Designing a nanobody against a Leptospira ribosomal-protein-alanine acetyltransferase

This site on the Leptospira ribosomal-protein-alanine acetyltransferase mixes exposed aromatic rings with glutamates and arginines. A binder has to cover the rings without leaving nearby charges stripped of water and short of a partner. The structures and binding changes described here were a computational model's predictions, and none was observed in an experiment.

Target sequence: MSLSFRSLGEDHLKEILTLESLCFPGEEWTEKMIQTHLEFHVAFGMGNPEIQCYALVCETPWEIEIFRIATLPKFRKLGLAKQLLEQLFQKFPKKEFFLEVKESNEPAIKLYLSAGFFELERRKKYYPDGSTAVLMKRNPIE

Starting nanobody sequence: EVQLVESGGGLVQAGGSLRLSCVASGIHISFRISAWYRQPPGNERDWVATILRFRPDYADSVKGRFTVSRDNAKNTLYLQMNSLEPEDTATYYCWDFKAAIWGQGTLVTVSS

Structure prediction before any mutation:
Amino acid sequence: MSLSFRSLGEDHLKEILTLESLCFPGEEWTEKMIQTHLEFHVAFGMGNPEIQCYALVCETPWEIEIFRIATLPKFRKLGLAKQLLEQLFQKFPKKEFFLEVKESNEPAIKLYLSAGFFELERRKKYYPDGSTAVLMKRNPIE
Amino acid sequence: EVQLVESGGGLVQAGGSLRLSCVASGIHISFRISAWYRQPPGNERDWVATILRFRPDYADSVKGRFTVSRDNAKNTLYLQMNSLEPEDTATYYCWDFKAAIWGQGTLVTVSS
């Protein structure tokens, strides 16, 4: 039995901010960025009542982009991020999925490859620190 | 700060052409989904065209007449509008899906 998969909305703002601070210390999205995201886009989590893994996702009529995905540090290495990705794939079975990741983030790239993403393109000097972005894609489930 | 600035609108006779520009700042458009919408006078915004990461998509009413493109070096999205008709009269907006922002719009008026 996997953890509960659920949608997160504007009423989860404070909880997502806490998750951000624990998952991305020093690199948190701001409250305004999370508020804007929850207003215009979608978010999902694994775990109930406590969220252990979450994703910030852009859904369009054409494709899905994962902007952010993270597992709380104390629950890492339990495969939760992969389980969350698989739940997203089941929810949007006919959509192409895209994401961007720093080329130096080898653990994340390994996770995405294991979840069926493949590298599509690179863009040098994409991030403010001058690092290269890797664009990855996953084809829809048939 | 992320901004989108549209330009290139104006008055044109039916059958004419215009090219609209949308210059982005604060983001790179090369990996993004960007779109053009239009708002005819007294009406809601309608989708016109989207440039997906690798291919365009168009509303049926503009297929074959409009072409969306981008120039990554200039960080600019374009809408080439040919064979313009009076019903194409509208304020045209660009939209960035990831940042969830609109530009200010540029007015296109097509006279008969």

Numbering runs sequentially along each chain and follows no antibody scheme. All mutations were in the nanobody, and each trial was built on and compared with the incumbent, the best design up to that point.

The starting nanobody met the target with all three CDR loops. CDR1 lay against the target's Arg123 and Tyr126. CDR2, joined by framework Trp47, gathered around the target's Trp62 and offered arginines to nearby glutamates. CDR3 reached the target's Phe40, His41 and Phe67.

Trial 1. F31E+D57A was disfavored by the calculation. Phe31 in CDR1 had rested against the target's Glu121, Arg123, Tyr126 and Leu135, while Asp57 in CDR2 had hydrogen-bonded to the target's Trp62. The variant could not be placed with confidence, so its contacts were unknown. Plausibly, glutamate was a poor replacement for a ring beside a leucine and another acid, and alanine could not keep the hydrogen bond.

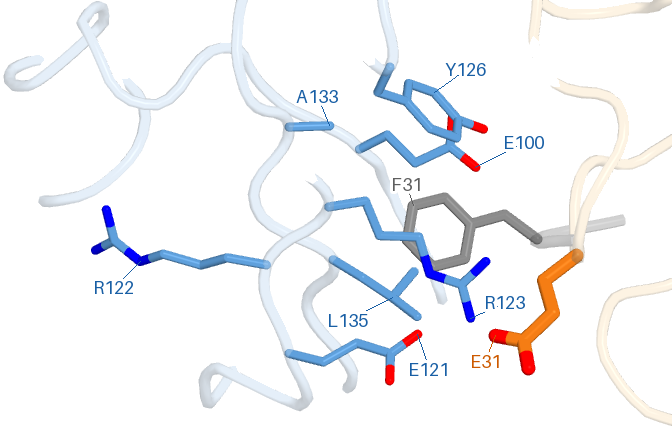
F31E is shown near the target's Glu121, Arg123, Tyr126 and Leu135, with the old side chain gray, the new one orange and target residues blue. Only one of the repeated predictions is pictured each time, with dashes for its possible hydrogen bonds; a bond that most other predictions lack is treated as absent in the text.

Trial 2. The calculation favored F31W+D57Y. Trp31 kept all of the phenylalanine's partners, extended to the target's Glu100, Arg122 and Ala133, and hydrogen-bonded to Glu121. An indole offers a broad face and an NH donor, a natural match for a patch that is partly greasy and partly charged. Tyr57 packed against the target's Trp62 in place of the old hydrogen bond. The richer contacts pointed to Trp31, though neither mutation was tested alone. Both were carried forward in the new incumbent.

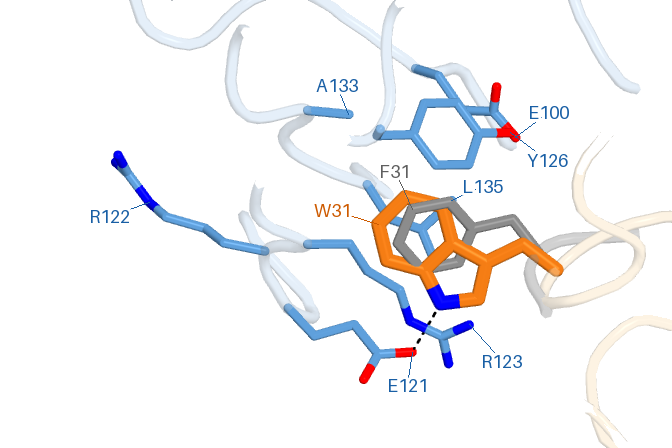
F31W is shown among the target's Glu100, Glu121, Arg122, Arg123, Tyr126, Ala133 and Leu135.

Trial 3. W95G+F97H was strongly disfavored. In the incumbent's CDR3, Trp95 lay on the target's Phe40, and Phe97 touched His41, Cys58 and Thr60 while its backbone hydrogen-bonded to His41. No reliable pose emerged for the variant. Glycine removed an entire indole and may have loosened the base of the loop, but the share owed to the more polar His97 could not be separated.

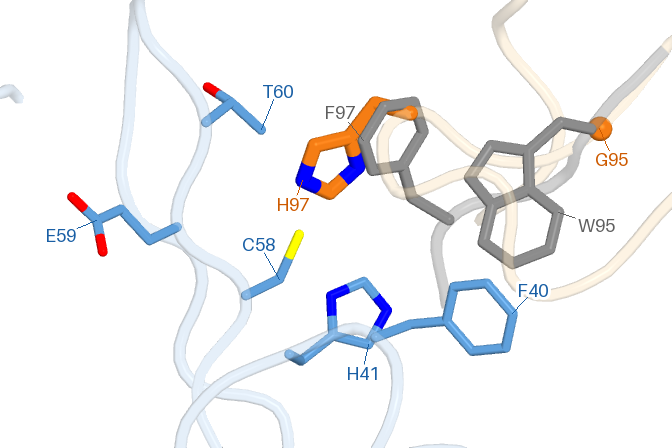
W95G+F97H is overlaid on the earlier design's pose, near the target's Phe40, His41, Cys58 and Thr60.

Trial 4. S30D+W31N, both in CDR1, was disfavored by the calculation. Ser30 had hydrogen-bonded to the target's Arg123, and Trp31 had covered the patch from Glu121 to Leu135. The model gave no dependable binding arrangement. Aspartate is a reasonable neighbor for arginine, so the likelier cost was asparagine's inability to cover what the indole had. That reading agreed with trial 1, which also put a small polar side chain at 31.

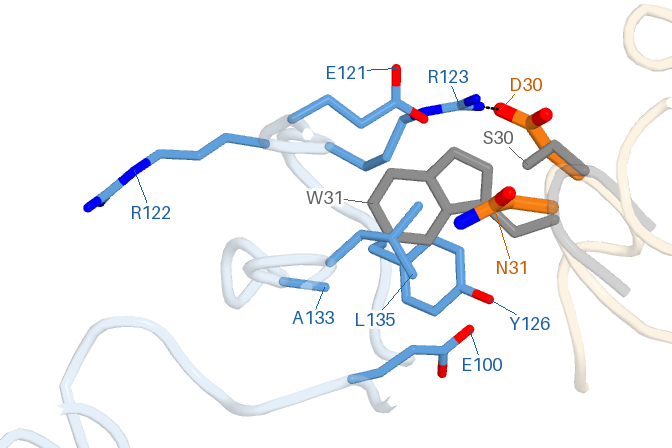
S30D+W31N is shown beside the target's Glu121, Arg123, Tyr126 and Leu135.

Trial 5. The calculation disfavored L52G+Y57D. Both of these CDR2 residues had packed on the target's Trp62, with Leu52 also touching Glu63. The variant's position was uncertain. Aspartate had already served at 57 in the starting design, which cast more suspicion on the glycine: it probably uncovered part of Trp62 and made the loop more flexible.

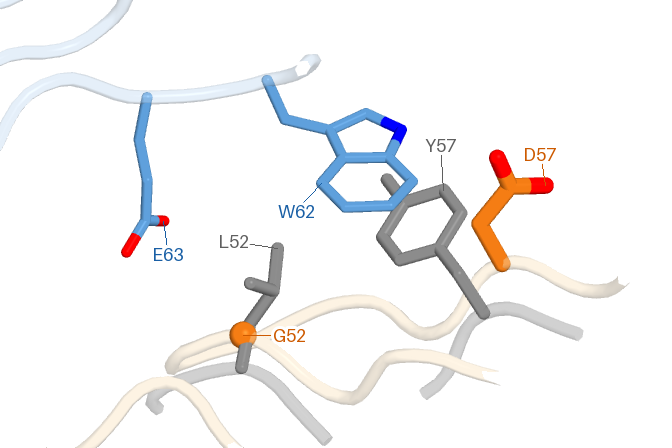
L52G+Y57D is shown with the target's Trp62 and Glu63.

Trial 6. I33W+Y57D was also disfavored. Ile33, at the end of CDR1, had leaned on the target's Glu63, and Tyr57 on Trp62. Without a trustworthy pose the cause remained a guess, but tryptophan may have been too large for a space occupied by isoleucine.

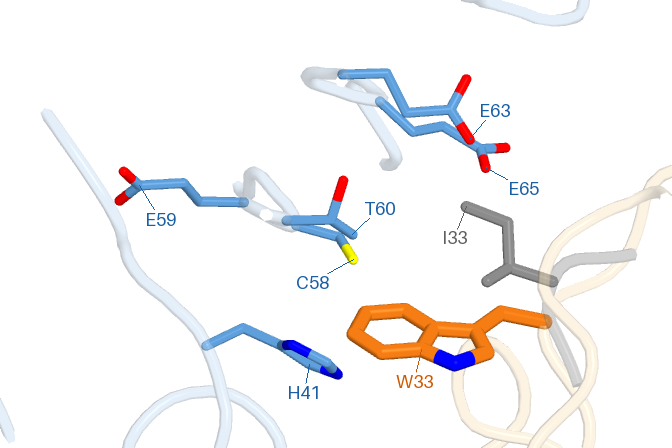
I33W is shown near the target's His41, Cys58, Thr60, Glu63 and Glu65.

Trial 7. Y57M+A100L came out disfavored. Met57 still packed on the target's Trp62. In CDR3, Leu100 reached the target's Phe40 and His41 as well as Thr36, the alanine's partner, and the binder's Trp31 picked up Val134. However, the binder's Trp95 lost Phe40, and its Arg53 lost a salt bridge to Glu63. The leucine may have won its contacts by displacing a neighbor, a reminder to judge added bulk by the whole interface.

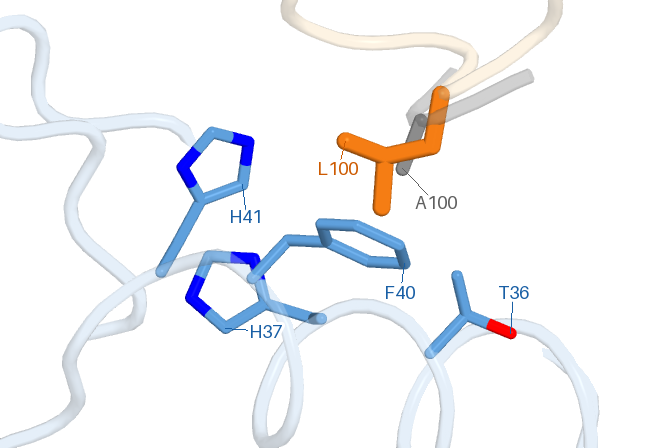
A100L is shown against the target's Thr36, His37, Phe40 and His41.

Trial 8. R32F+A100G was disfavored by the calculation. Arg32 in CDR1 had only grazed the target's Tyr126, and the binder's Ala100 had touched Thr36. These modest contacts did little to explain why the model could no longer settle on a pose. Either mutation might have acted through the shape of its loop.

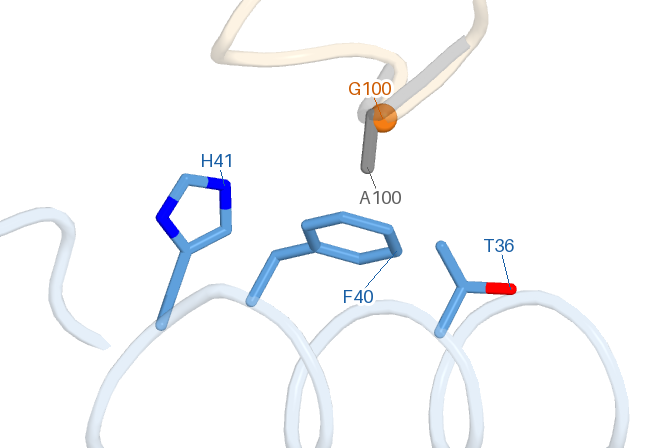
A100G is overlaid on the earlier design's pose, near the target's Thr36, Phe40 and His41.

Trial 9. The calculation disfavored I33V+Y57G. Both side chains shrank, Ile33 beside the target's Glu63 and Tyr57 beside Trp62, and the complex was not confidently modelled. Valine is only one carbon short of isoleucine, whereas glycine leaves no side chain to offer Trp62, so the change at 57 seemed the more likely cost.

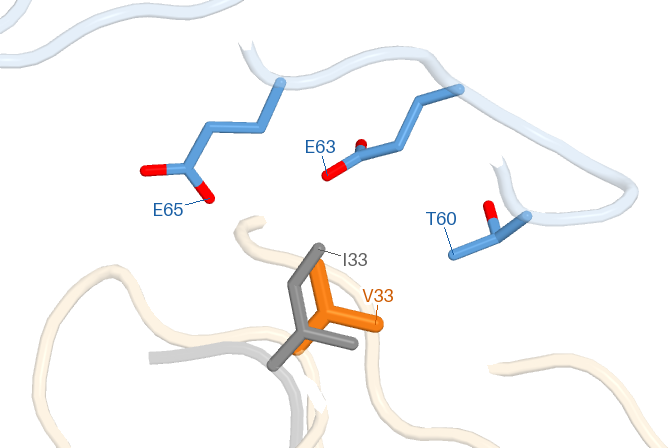
I33V is shown near the target's Thr60, Glu63 and Glu65.

Trial 10. R53N+A100E was heavily disfavored. Arg53 in CDR2 had formed salt bridges with the target's Glu63, Glu65 and Glu100 while packing on its Phe98 and Leu135. Asparagine has neither the charge nor the reach for that job. Replacing the binder's Ala100, next to the target's Thr36, with glutamate added negative charge too. No credible pose resulted, and a poorer electrostatic match to this acidic surface was a reasonable inference.

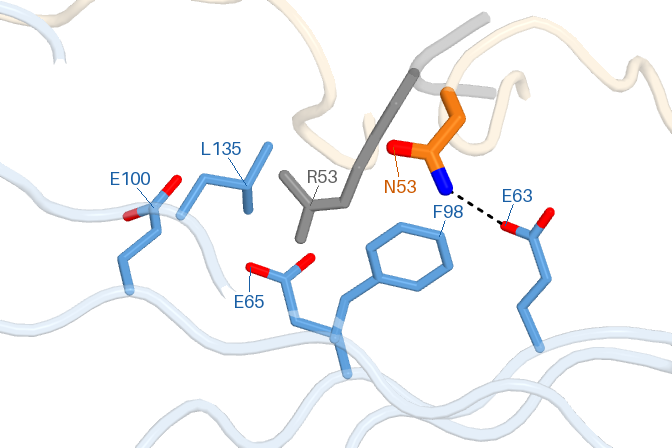
R53N is shown among the target's Glu63, Glu65, Phe98, Glu100 and Leu135.

Trial 11. S30L+A100G was disfavored, and its placement was unreliable. Leucine could not reproduce Ser30's side-chain hydrogen bond to the target's Arg123, and glycine removed the binder's methyl group from Thr36. Because A100G was also present in trial 8, it may have contributed to both results.

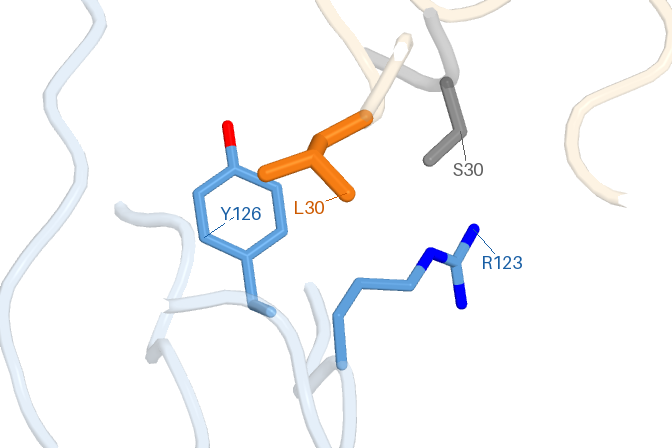
S30L is shown beside the target's Arg123 and Tyr126.

Trial 12. The calculation strongly disfavored R53Y+K98S. Along with Arg53's salt bridges, this removed Lys98 of CDR3, which had packed on the target's Phe67 and paired with its Glu100. The model found no convincing pose. Tyrosine retained bulk at 53 but no charge, so this result and trial 10 together suggested that the glutamate cluster needed a cation, although each included a second mutation.

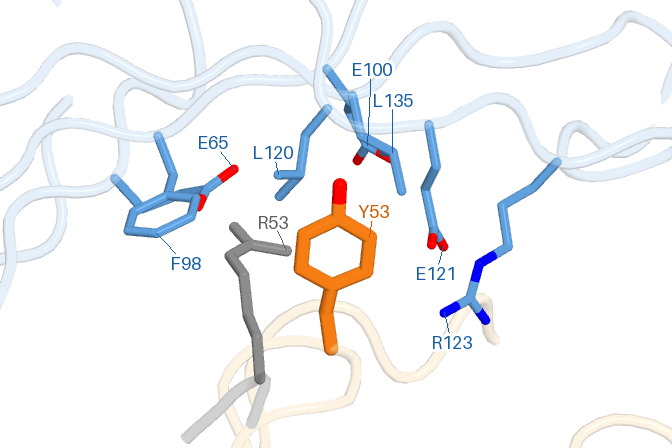
R53Y is shown near the target's Glu65, Phe98, Glu100, Leu120 and Leu135.

Trial 13. S30D+Y57D was neither favored nor disfavored by the calculation. Asp30 formed a salt bridge with the target's Arg123, and Asp57 both hydrogen-bonded to and packed on Trp62. CDR3 shifted its contacts: the binder's Phe97 traded packing on His41 for Trp62, its Lys98 gained a salt bridge to Glu65, and its Ala100 left Thr36. Gains and losses apparently balanced, and the incumbent stayed. Since both aspartates were tolerated here, their companion mutations looked more responsible for trials 4, 5 and 6.

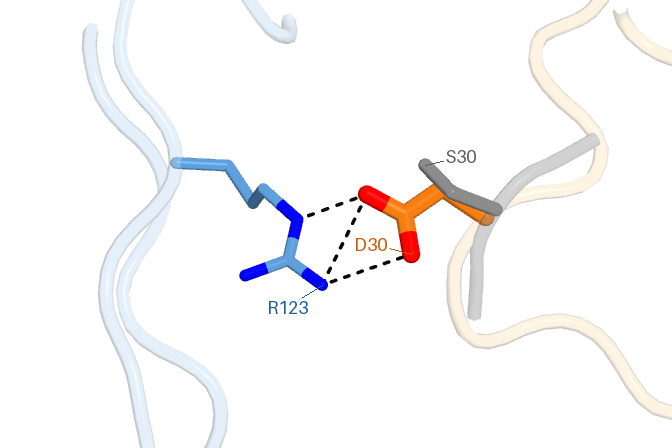
S30D is shown with the target's Arg123.

Trial 14. I33L+Y57I left the calculation about level, and neither mutation was kept. Leu33 only brushed the target's Cys58, Thr60 and Glu63, while Ile57 maintained packing on Trp62. The binder's Lys98 lost its salt bridge to the target's Glu100, and its Ala100 lost Thr36, at no evident net cost. Position 33 thus seemed to accept a similarly sized side chain, and 57 did not strictly need a ring.

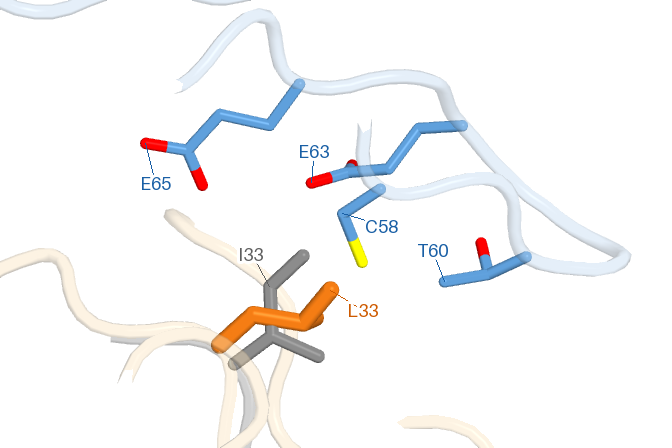
I33L is shown near the target's Cys58, Thr60, Glu63 and Glu65.

Trial 15. Y57F+A100Y was sharply disfavored, with no well-defined pose. Phenylalanine removed only a hydroxyl from the ring lying on the target's Trp62, and isoleucine had managed there without one. The more probable trouble was tyrosine crowding the target helix bearing Thr36 and Phe40, where the binder had presented just an alanine.

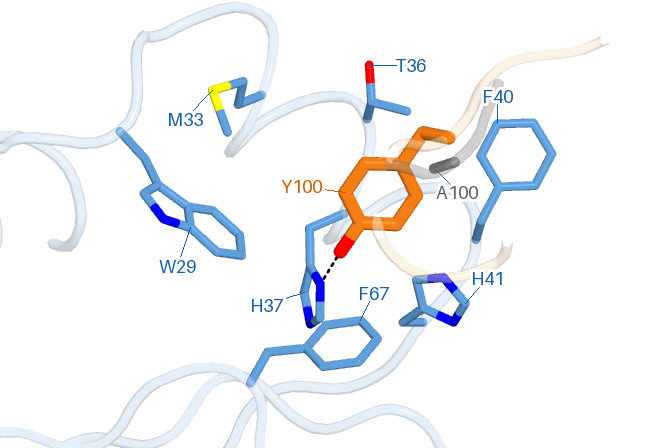
A100Y is shown near the target's Trp29, Met33, Thr36, His37, Phe40, His41 and Phe67.

Trial 16. P56T+F97A was strongly favored by the calculation. Position 56 in CDR2 made no persistent target contact as either proline or threonine. Ala97 kept the backbone hydrogen bond to the target's His41 but gave up the ring's packing on His41, Cys58 and Thr60, and the binder's Lys98 lost its salt bridge to Glu100. The contacts did not explain the gain. Removing the ring may have relieved crowding, or replacing the proline may have let CDR2 settle differently. Both mutations went into the new incumbent.

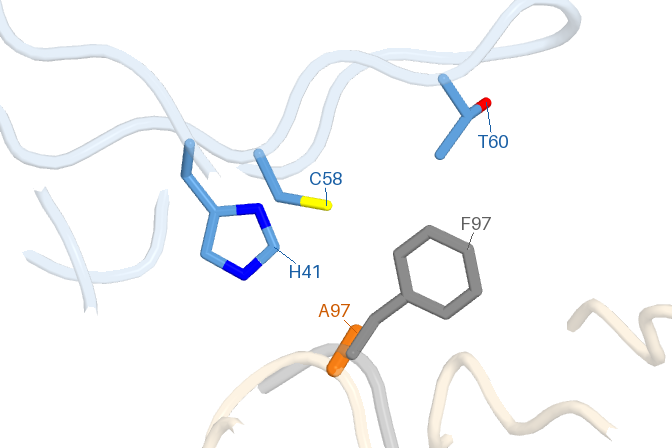
F97A is shown beside the target's His41, Cys58 and Thr60.

Trial 17. The calculation favored S30D+Y57H. Asp30 replaced serine's hydrogen bond to the target's Arg123 with a salt bridge and preserved a backbone hydrogen bond to Tyr126. His57 packed on the target's Trp62, as tyrosine had, and added a hydrogen bond, which suits a small ring with polar nitrogens. S30D had given no net gain alongside Y57D in trial 13, but the incumbent had since changed, so histidine could not take sole credit. Both mutations were kept.

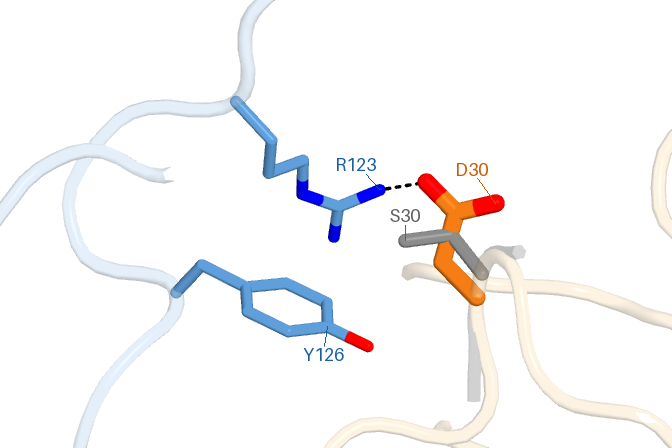
S30D is shown with the target's Arg123 and Tyr126.

The design from trial 17 was the best overall. It differed from the start by S30D+F31W+P56T+D57H+F97A, was strongly favored over it by the calculation, and had a confidently predicted interface.

Final nanobody sequence: EVQLVESGGGLVQAGGSLRLSCVASGIHIDWRISAWYRQPPGNERDWVATILRFRTHYADSVKGRFTVSRDNAKNTLYLQMNSLEPEDTATYYCWDAKAAIWGQGTLVTVSS

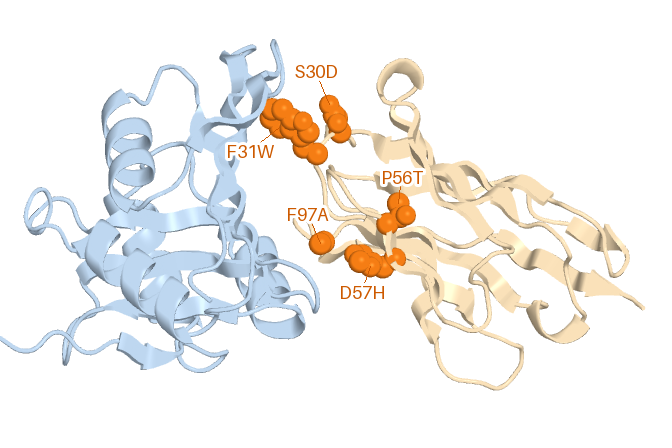
The whole final complex is shown with the target pale blue, the binder pale orange and the side chains that differ from the start as orange spheres.

For this target, the predictions favored a broad aromatic at binder position 31, preferably tryptophan, covering the target's Glu121, Arg123, Tyr126 and Leu135, with an aspartate at 30 paired with Arg123. They favored surrounding the target's Trp62 with the binder's Trp47, Thr50, Leu52 and a residue at 57, where several side chains were tolerated and histidine supplied both packing and a hydrogen bond. Every incumbent kept arginine at 53, although its acidic partner ended up being Glu121. Beside it, the binder's Phe54 covered the target's Phe98, Leu120 and Leu135, and Arg55 paired with Glu96, though neither was varied.

In CDR3, the favored pattern was Trp95 and the backbone of Ala97 meeting the target's His41, Lys98 lying on its Trp29 and Phe67, and alanine at 100 against Thr36 and Phe40. Ala97 arrived together with Thr56, so the two are best kept as a pair. With the caveat that every mutation had a companion, the predictions argued against small polar residues at 31, loss of the charge at 53, tryptophan at 33, larger residues at 100, and glycine at 52, 57, 95 or 100.